Client: How does an antibody grip a site where greasy side chains lie among charges of both signs? It has to cover the nonpolar surface without leaving buried charges unpaired. My target is the bacterial protein annotated as NAD(P)H-quinone oxidoreductase subunit I, chloroplastic.

Target sequence: MRKETLAAGGASALGKTRRGFCMSKYSIGINKKWCKSCGICIDFCPKNVLGFDEDGKVTLVNEEDCIGCEMCERRCPDYAIKVEGKAK

Starting antibody Fv: VH: QVQLQQSGPRLVRPSQTLSLTCAISGDSINNGYALWSWIRQSPSRGLEWLGRTNVYGTVVNDYAVSVKSRITVNPDTSRNQFTLQLNSVTPEDTALYYCARMYEIIPQHAIFFDYWGQGTLVTVSS VL: QSALTQPASVSGSPGQSITISCTGTSSIPVIIVRVSWYQQHPDKAPKVLLYEVSIRASGVSSRFSGSKSGNTASLTISGLQAEDQADYHCSSRLAPKTWVFGGGTKLTVL

In silico complex, binder last:
Amino acid sequence: MRKETLAAGGASALGKTRRGFCMSKYSIGINKKWCKSCGICIDFCPKNVLGFDEDGKVTLVNEEDCIGCEMCERRCPDYAIKVEGKAK
Amino acid sequence: QVQLQQSGPRLVRPSQTLSLTCAISGDSINNGYALWSWIRQSPSRGLEWLGRTNVYGTVVNDYAVSVKSRITVNPDTSRNQFTLQLNSVTPEDTALYYCARMYEIIPQHAIFFDYWGQGTLVTVSS
Amino acid sequence: QSALTQPASVSGSPGQSITISCTGTSSIPVIIVRVSWYQQHPDKAPKVLLYEVSIRASGVSSRFSGSKSGNTASLTISGLQAEDQADYHCSSRLAPKTWVFGGGTKLTVL
């Protein structure tokens, strides 16, 4: 069985949204309702940030490893995943 | 039409490296919608996916856990081909080896193996 | 020994319908989400029949259909013909970036 859900906490977390905050890092938004479980975003992620949850929907596994390349966002045909940077 | 043509030695001694090449015609290895895989087949284990290379943007390789410590898949964009290297082989690595394209269809992206090479029977024995 | 279990063999007479199952384990339910099916005649490479559980690849007869229920995907061949005698393999992801094939099913047309 693979899988784990999301990792706890984010990189260098501290401050108010500490769990993952870090200011200089990227965050990944996922709309599981729109995800069709194709796995394309996972296949093309260079850092293994993404995986599947129990229902086959995309989920974060190692958000702290994201480098902000936006490959997942650009490849998702269903607009289910977005990459957000710290400095807009 | 896409064709995958395999080449490489058919007899390899135990502990040596198995090395195969898959040449691609009718498509480009870096086309942005395909990933390139090696799969083998034996009577005892059936079809067994070994690994793949993805050469869009950067080169990203993914390998089956069972062979991860011994396998390398190398793309060569200038020759439009990719290779399999499997180190430290034993007789259990005797199999019919295939290369295959993992095809991605837009916009309802699905990934499946749509073109396969002709197969290369590799025997590992003394 | 595969994470996807298929019957070793099935048989049917011309004109009948047969079904080949492909079952994952309860601990990897995601493995069945996007199942594909392959037909392999003797001494030939596999050829894709279905992907995404039920979508036929180009040129594949409508006699081949697929479905999924729970952790089991099924390939159904209706109107069985002699040339359908072959091995049939299912495939799915094993982990996010890895793949697995079922053990294969030999179909004999009687």

Consultant: The structures and binding effects are all computed, not measured, and may be mistaken. I call antibody residues heavy or light, numbered sequentially along each chain; residues without a chain name belong to the target.

Client: The first step combines heavy p.Gly57Tyr in CDR-H2, heavy p.Pro107Glu in CDR-H3 and light p.Ser27Arg in CDR-L1. What happens?

Consultant: The combination ranks better than the start. None of the old residues has a steady target contact. Heavy Tyr57 now lies against Pro46, Cys69 and Met71, while heavy Glu107 only grazes Pro77 and light Arg27 finds no lasting partner. Elsewhere, heavy Ile106 gains Arg75, and light Pro96 shifts from Gly51 to Phe52. A ring covering a nonpolar patch plausibly helps, but no single edit can take the credit. All three carry forward.

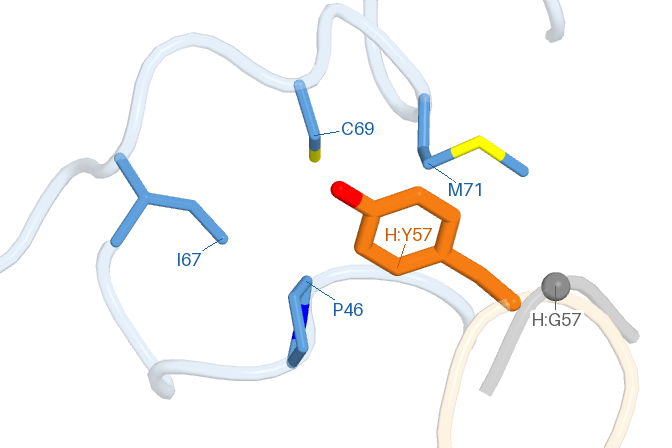
Heavy p.Gly57Tyr, with the old residue gray, the new one orange, and target Pro46, Ile67, Cys69 and Met71 blue. Each close-up shows one of several predicted models, with close polar atoms joined by dashes; the text follows the consensus of the predictions, so the two can differ.

Client: What about heavy p.Ile111Arg, in CDR-H3?

Consultant: It ranks far worse than the best design so far and is dropped. The isoleucine only brushes Asp43, and the arginine variant cannot be placed reliably on the target. Perhaps there is no room for a long, charged side chain, even with an acid nearby.

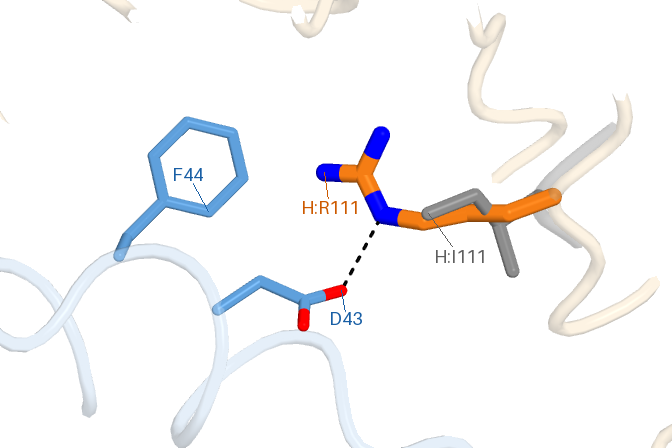
Heavy p.Ile111Arg, with target Asp43 and Phe44.

Client: And removing a hydroxyl with heavy p.Tyr57Phe?

Consultant: The ranking is about the same. Phenylalanine keeps the tyrosine's contacts with Pro46, Cys69 and Met71 and also reaches Ile67. That suggests the hydroxyl adds little on this nonpolar patch. Tyrosine stays.

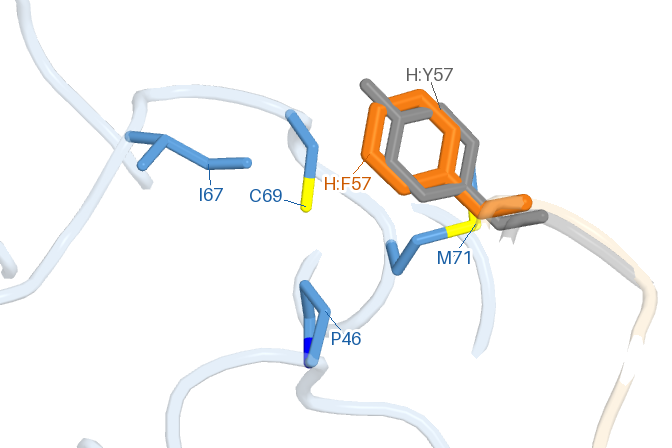
Heavy p.Tyr57Phe, with target Pro46, Ile67, Cys69 and Met71.

Client: Next door in CDR-H2, how does heavy p.Tyr56Ser fare?

Consultant: It ranks level with the best design so far and is not adopted. Tyrosine rests on Met71, whereas serine meets Phe44. One contact may offset the other, or this ring may simply contribute little.

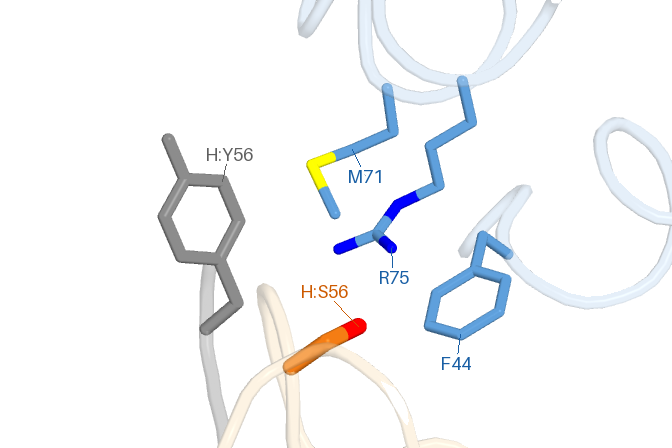
Heavy p.Tyr56Ser, with target Phe44, Met71 and Arg75.

Client: What does heavy p.Ile106Leu do in CDR-H3?

Consultant: Predicted binding hardly changes. Leucine, which branches farther from the backbone, holds on to Ile40 and Arg75 but loses Pro77. Meanwhile heavy His109 gains Asp78, light Ile31 gains Phe52, and light Arg34 stops resting against Ser37. These shifts seem to balance, and isoleucine remains.

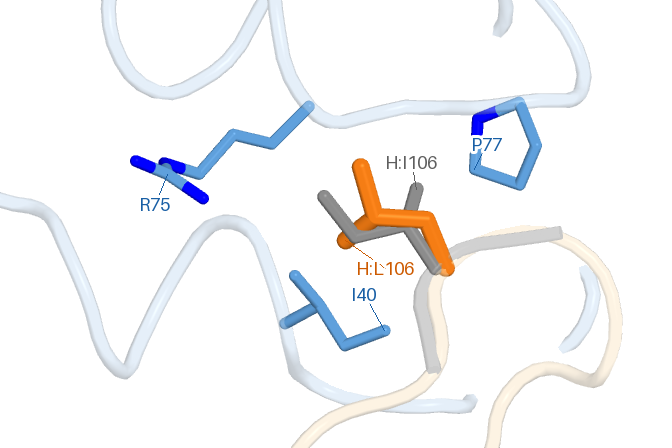
Heavy p.Ile106Leu, with target Ile40, Arg75 and Pro77.

Client: The next step is heavy p.Thr58Glu, in CDR-H2. How does it compare?

Consultant: It outperforms the best design so far in silico and is kept. Threonine merely skims Pro46; glutamate settles against it and forms a salt bridge with Lys47. Placing negative charge near that lysine is a likely source of the gain.

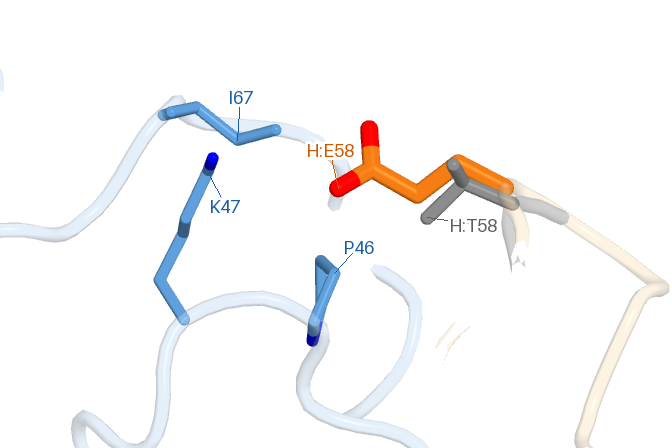
Heavy p.Thr58Glu, with target Pro46, Lys47 and Ile67.

Client: What about heavy p.Glu104Arg and heavy p.His109Asn in CDR-H3, together with light p.Arg93Lys in CDR-L3?

Consultant: That set ranks far lower and is discarded. Beforehand, heavy Glu104 touches Ile40 and Phe44 and pairs with Arg75. Heavy His109 lies against Lys36, Cys38 and Pro77 and hydrogen-bonds to Asp78. Light Arg93 bonds to the backbone of Cys38 and Gly39, leans on Phe52 and pairs with Asp43. The variant has no trustworthy placement, so its contacts are unknown. The new arginine might repel Arg75, and lysine has fewer hydrogen-bond donors than arginine, but the blame cannot be apportioned.

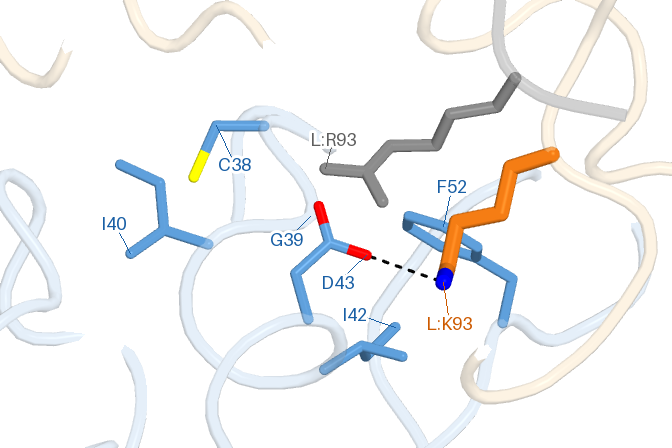
Light p.Arg93Lys, with target Cys38, Gly39, Ile40, Ile42, Asp43 and Phe52.

Client: And heavy p.Asn54Val, in CDR-H2?

Consultant: It is predicted to diminish binding sharply, so asparagine stays. Both residues sit against Phe44, and light Trp99 even gains contact with Asp43, so the contacts do not explain the loss. Asparagine may support a loop shape that the branched valine disturbs.

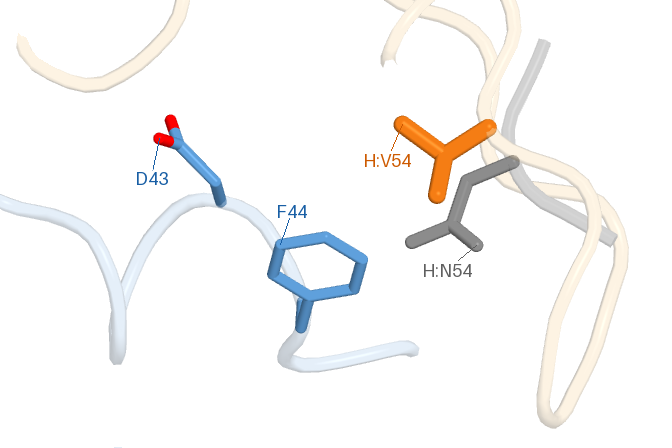
Heavy p.Asn54Val, with target Asp43 and Phe44.

Client: In CDR-H1, what comes of heavy p.Gly32Asp?

Consultant: It ranks much the same, and glycine is retained. Either residue hydrogen-bonds to Arg75 through its own backbone, an interaction that needs no particular side chain. The added acid makes no salt bridge.

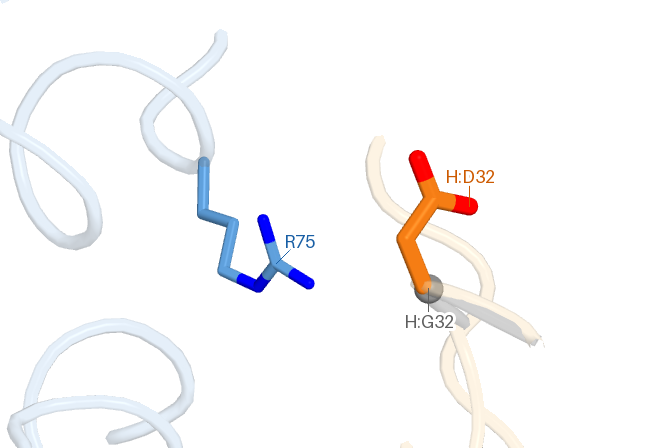
Heavy p.Gly32Asp, with target Arg75.

Client: Back in CDR-H3, how does heavy p.Glu104Ala do?

Consultant: It is predicted to boost binding greatly and joins the best design so far. Alanine gives up the salt bridge with Arg75 but still contacts Ile40 and Phe44, and heavy Ile111 now closes against Ile40 and Asp43. My inference is that stripping water from a glutamate beside those greasy residues costs more than the salt bridge repays. A smaller side chain may also let the loop settle closer.

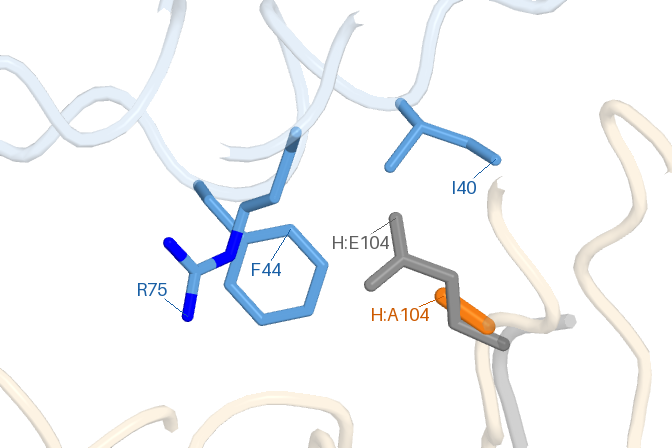
Heavy p.Glu104Ala, with target Ile40, Phe44 and Arg75.

Client: Suppose a step combines heavy p.Gly32Val, heavy p.Tyr57Ile and light p.Arg93Asn?

Consultant: It underperforms in silico, and none of the three is kept. Heavy Val32 preserves the backbone bond to Arg75. Heavy Ile57 retains Cys69 and Met71 but misses Pro46 and Ile67, both of which the tyrosine covers at this stage. Light Asn93 keeps only Phe52, losing Cys38, Gly39 and the salt bridge with Asp43. Light Arg34 takes over the bonds to Cys38 and Asp43 while releasing Lys36, and heavy Ile106 gains Pro77. The thinner contacts at heavy 57 and light 93 are both plausible causes.

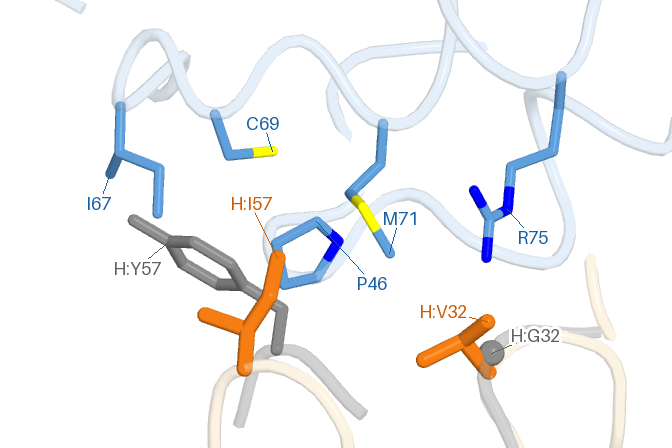
Heavy p.Tyr57Ile and heavy p.Gly32Val, with target Pro46, Ile67, Cys69, Met71 and Arg75.

Client: What is the effect of light p.Ile31Val, in CDR-L1?

Consultant: The ranking barely moves, and isoleucine stays. It reaches Phe52, while valine, one carbon shorter, has no steady target contact. That touch on Phe52 appears dispensable.

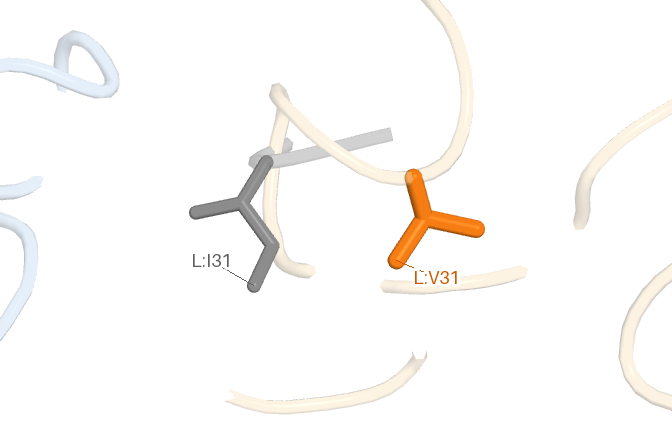
Light p.Ile31Val, with the old binder laid onto the new pose.

Client: And shortening the acid in CDR-H2 with heavy p.Glu58Asp?

Consultant: It performs about equally in silico. Aspartate lacks glutamate's salt bridge with Lys47 and only grazes Pro46, as threonine does. The earlier gain may therefore reflect negative charge in the neighbourhood more than one precise pairing. Glutamate remains.

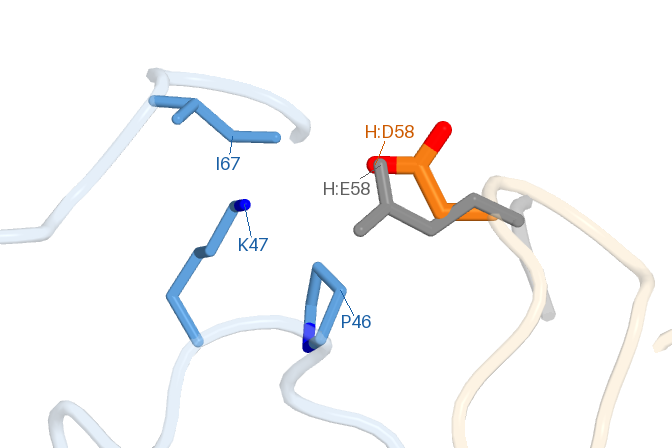
Heavy p.Glu58Asp, with target Pro46, Lys47 and Ile67.

Client: What if light p.Ile31Gly removes that CDR-L1 side chain altogether?

Consultant: Predicted binding is again essentially unchanged. Glycine loses the Phe52 contact just as valine does, which supports the view that this side chain carries little weight. The edit is not carried forward.

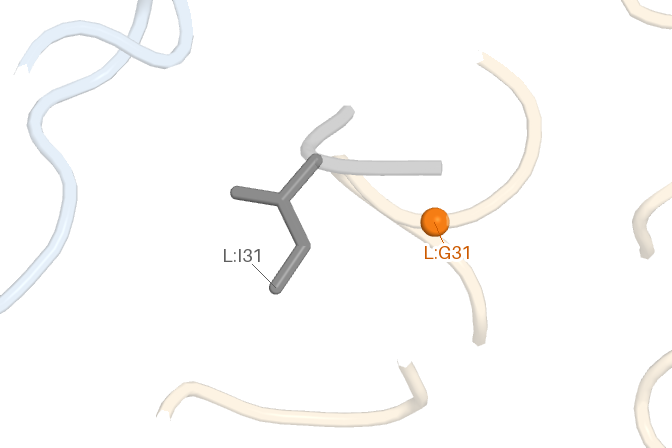
Light p.Ile31Gly, with the old binder superimposed on the new pose.

Client: How about light p.Val30His, beside it?

Consultant: It ranks neither clearly higher nor lower, so valine stays. Valine just brushes Asp55 and Gly56. Histidine lies along Glu54, Asp55 and Gly56 and hydrogen-bonds to the backbone of Glu54 and Gly56, while heavy Ile106 loses Ile40. That loss may cancel the gain, or the new bonds may merely replace bonds to water.

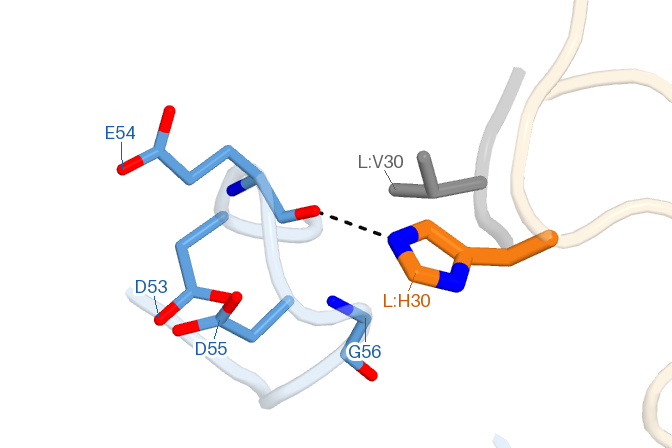
Light p.Val30His, with target Asp53, Glu54, Asp55 and Gly56.

Client: In CDR-L3, what follows from light p.Lys97Val?

Consultant: It roughly ties with the best design so far and is not adopted. Lysine runs along Ile42 and Asp43 and hydrogen-bonds to Asn48 and the Cys45 backbone; valine scarcely reaches Ile42. The contacts do not explain why losing so much costs so little.

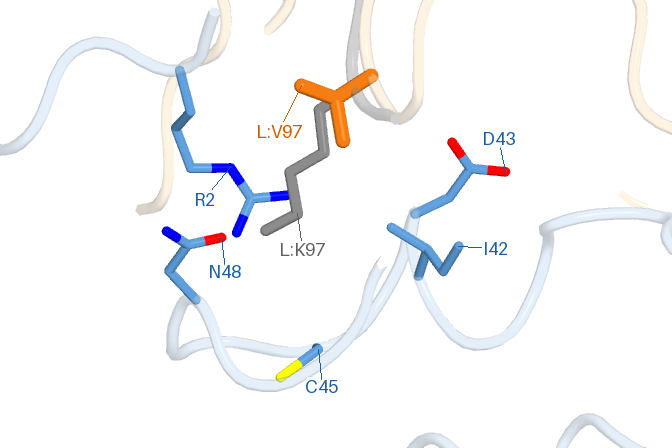
Light p.Lys97Val, with target Ile42, Asp43, Cys45 and Asn48.

Client: And heavy p.Leu35Lys, in CDR-H1?

Consultant: It ranks worse, so leucine is kept. Leucine rests on Phe44, whereas lysine turns to Asp43 and bonds to its backbone. Packing also lapses between heavy Arg52 and Asp43, heavy Tyr57 and Met71, and heavy Ala104 and Ile40. A charged group seems a poor substitute for nonpolar cover on Phe44, and it may unsettle the surrounding fit.

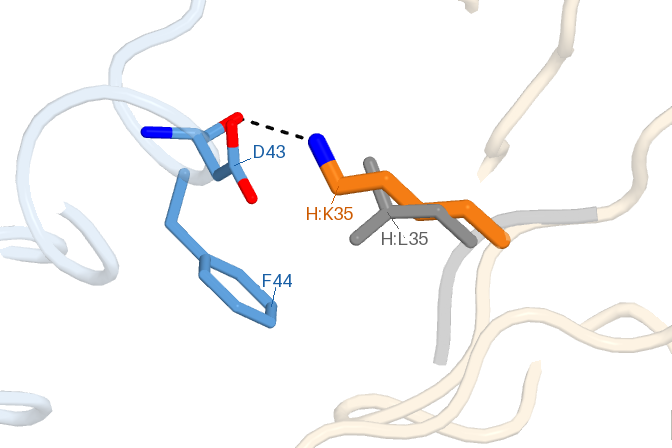
Heavy p.Leu35Lys, with target Asp43 and Phe44.

Client: What about heavy p.Ala34Leu in CDR-H1, heavy p.His109Val in CDR-H3 and light p.Pro96Val in CDR-L3 together?

Consultant: They underperform by a wide margin in silico and are dropped. Heavy 34 only skims Phe44 either way. Heavy Val109 keeps Cys38 and Pro77 but loses Lys36 and histidine's hydrogen bond to Asp78. Light Val96 trades proline's packing against Phe52 for glancing contacts there and with Ile42, Asp43, Leu50 and Gly51. Heavy Ala104 also loses Phe44, and heavy Ile111 loses Asp43. The missing bond, the loss of proline's rigidity or the bulk of leucine could each contribute.

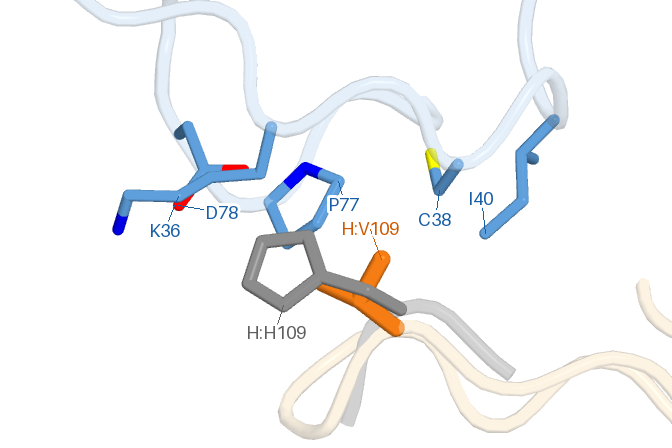
Heavy p.His109Val, with target Lys36, Cys38, Ile40, Pro77 and Asp78.

Client: Which design comes out best overall?

Consultant: The one carrying heavy p.Gly57Tyr, p.Thr58Glu, p.Glu104Ala and p.Pro107Glu, plus light p.Ser27Arg. It ranks far better than the start, and its interface is predicted with confidence.

Its sequence: VH: QVQLQQSGPRLVRPSQTLSLTCAISGDSINNGYALWSWIRQSPSRGLEWLGRTNVYYEVVNDYAVSVKSRITVNPDTSRNQFTLQLNSVTPEDTALYYCARMYAIIEQHAIFFDYWGQGTLVTVSS VL: QSALTQPASVSGSPGQSITISCTGTSRIPVIIVRVSWYQQHPDKAPKVLLYEVSIRASGVSSRFSGSKSGNTASLTISGLQAEDQADYHCSSRLAPKTWVFGGGTKLTVL

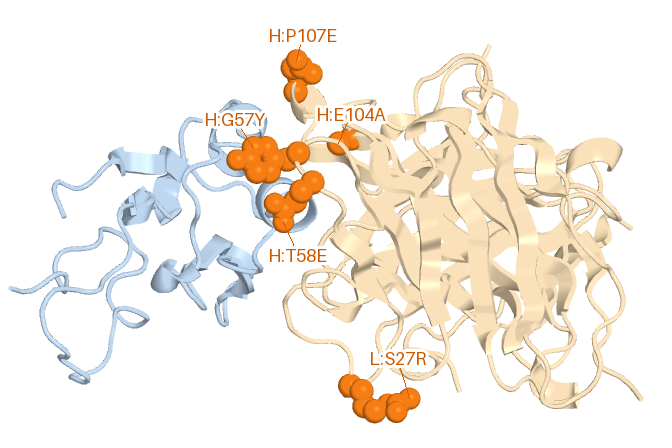
The whole final complex, with the target pale blue, the binder pale orange, and side chains that differ from the start as orange spheres.

Client: So what does this target want from a binder?

Consultant: The predictions favor nonpolar cover over Ile40 and Phe44: a small alanine at heavy 104, leucine at heavy 35, isoleucine at heavy 111, and isoleucine or leucine at heavy 106. Heavy 54 is an exception, preferring asparagine to valine. Either tyrosine or phenylalanine at heavy 57 suits the patch formed by Pro46, Ile67, Cys69 and Met71, and either acid at heavy 58 suits the area near Lys47.

They also favor keeping heavy His109 by Asp78, light Arg93 by Asp43 and light Pro96 by Phe52, although that evidence comes only from combined edits. Heavy Arg52 pairs with Asp43 too, but is untested. Heavy 32 and 56 and light 30, 31 and 97 tolerate the single edits tried.

Avoid lysine at heavy 35, arginine at heavy 111 and glutamate at heavy 104. Around Ile40 and Phe44, the predictions favor a close nonpolar fit over these long, charged side chains, even when a hydrogen bond or salt bridge is on offer.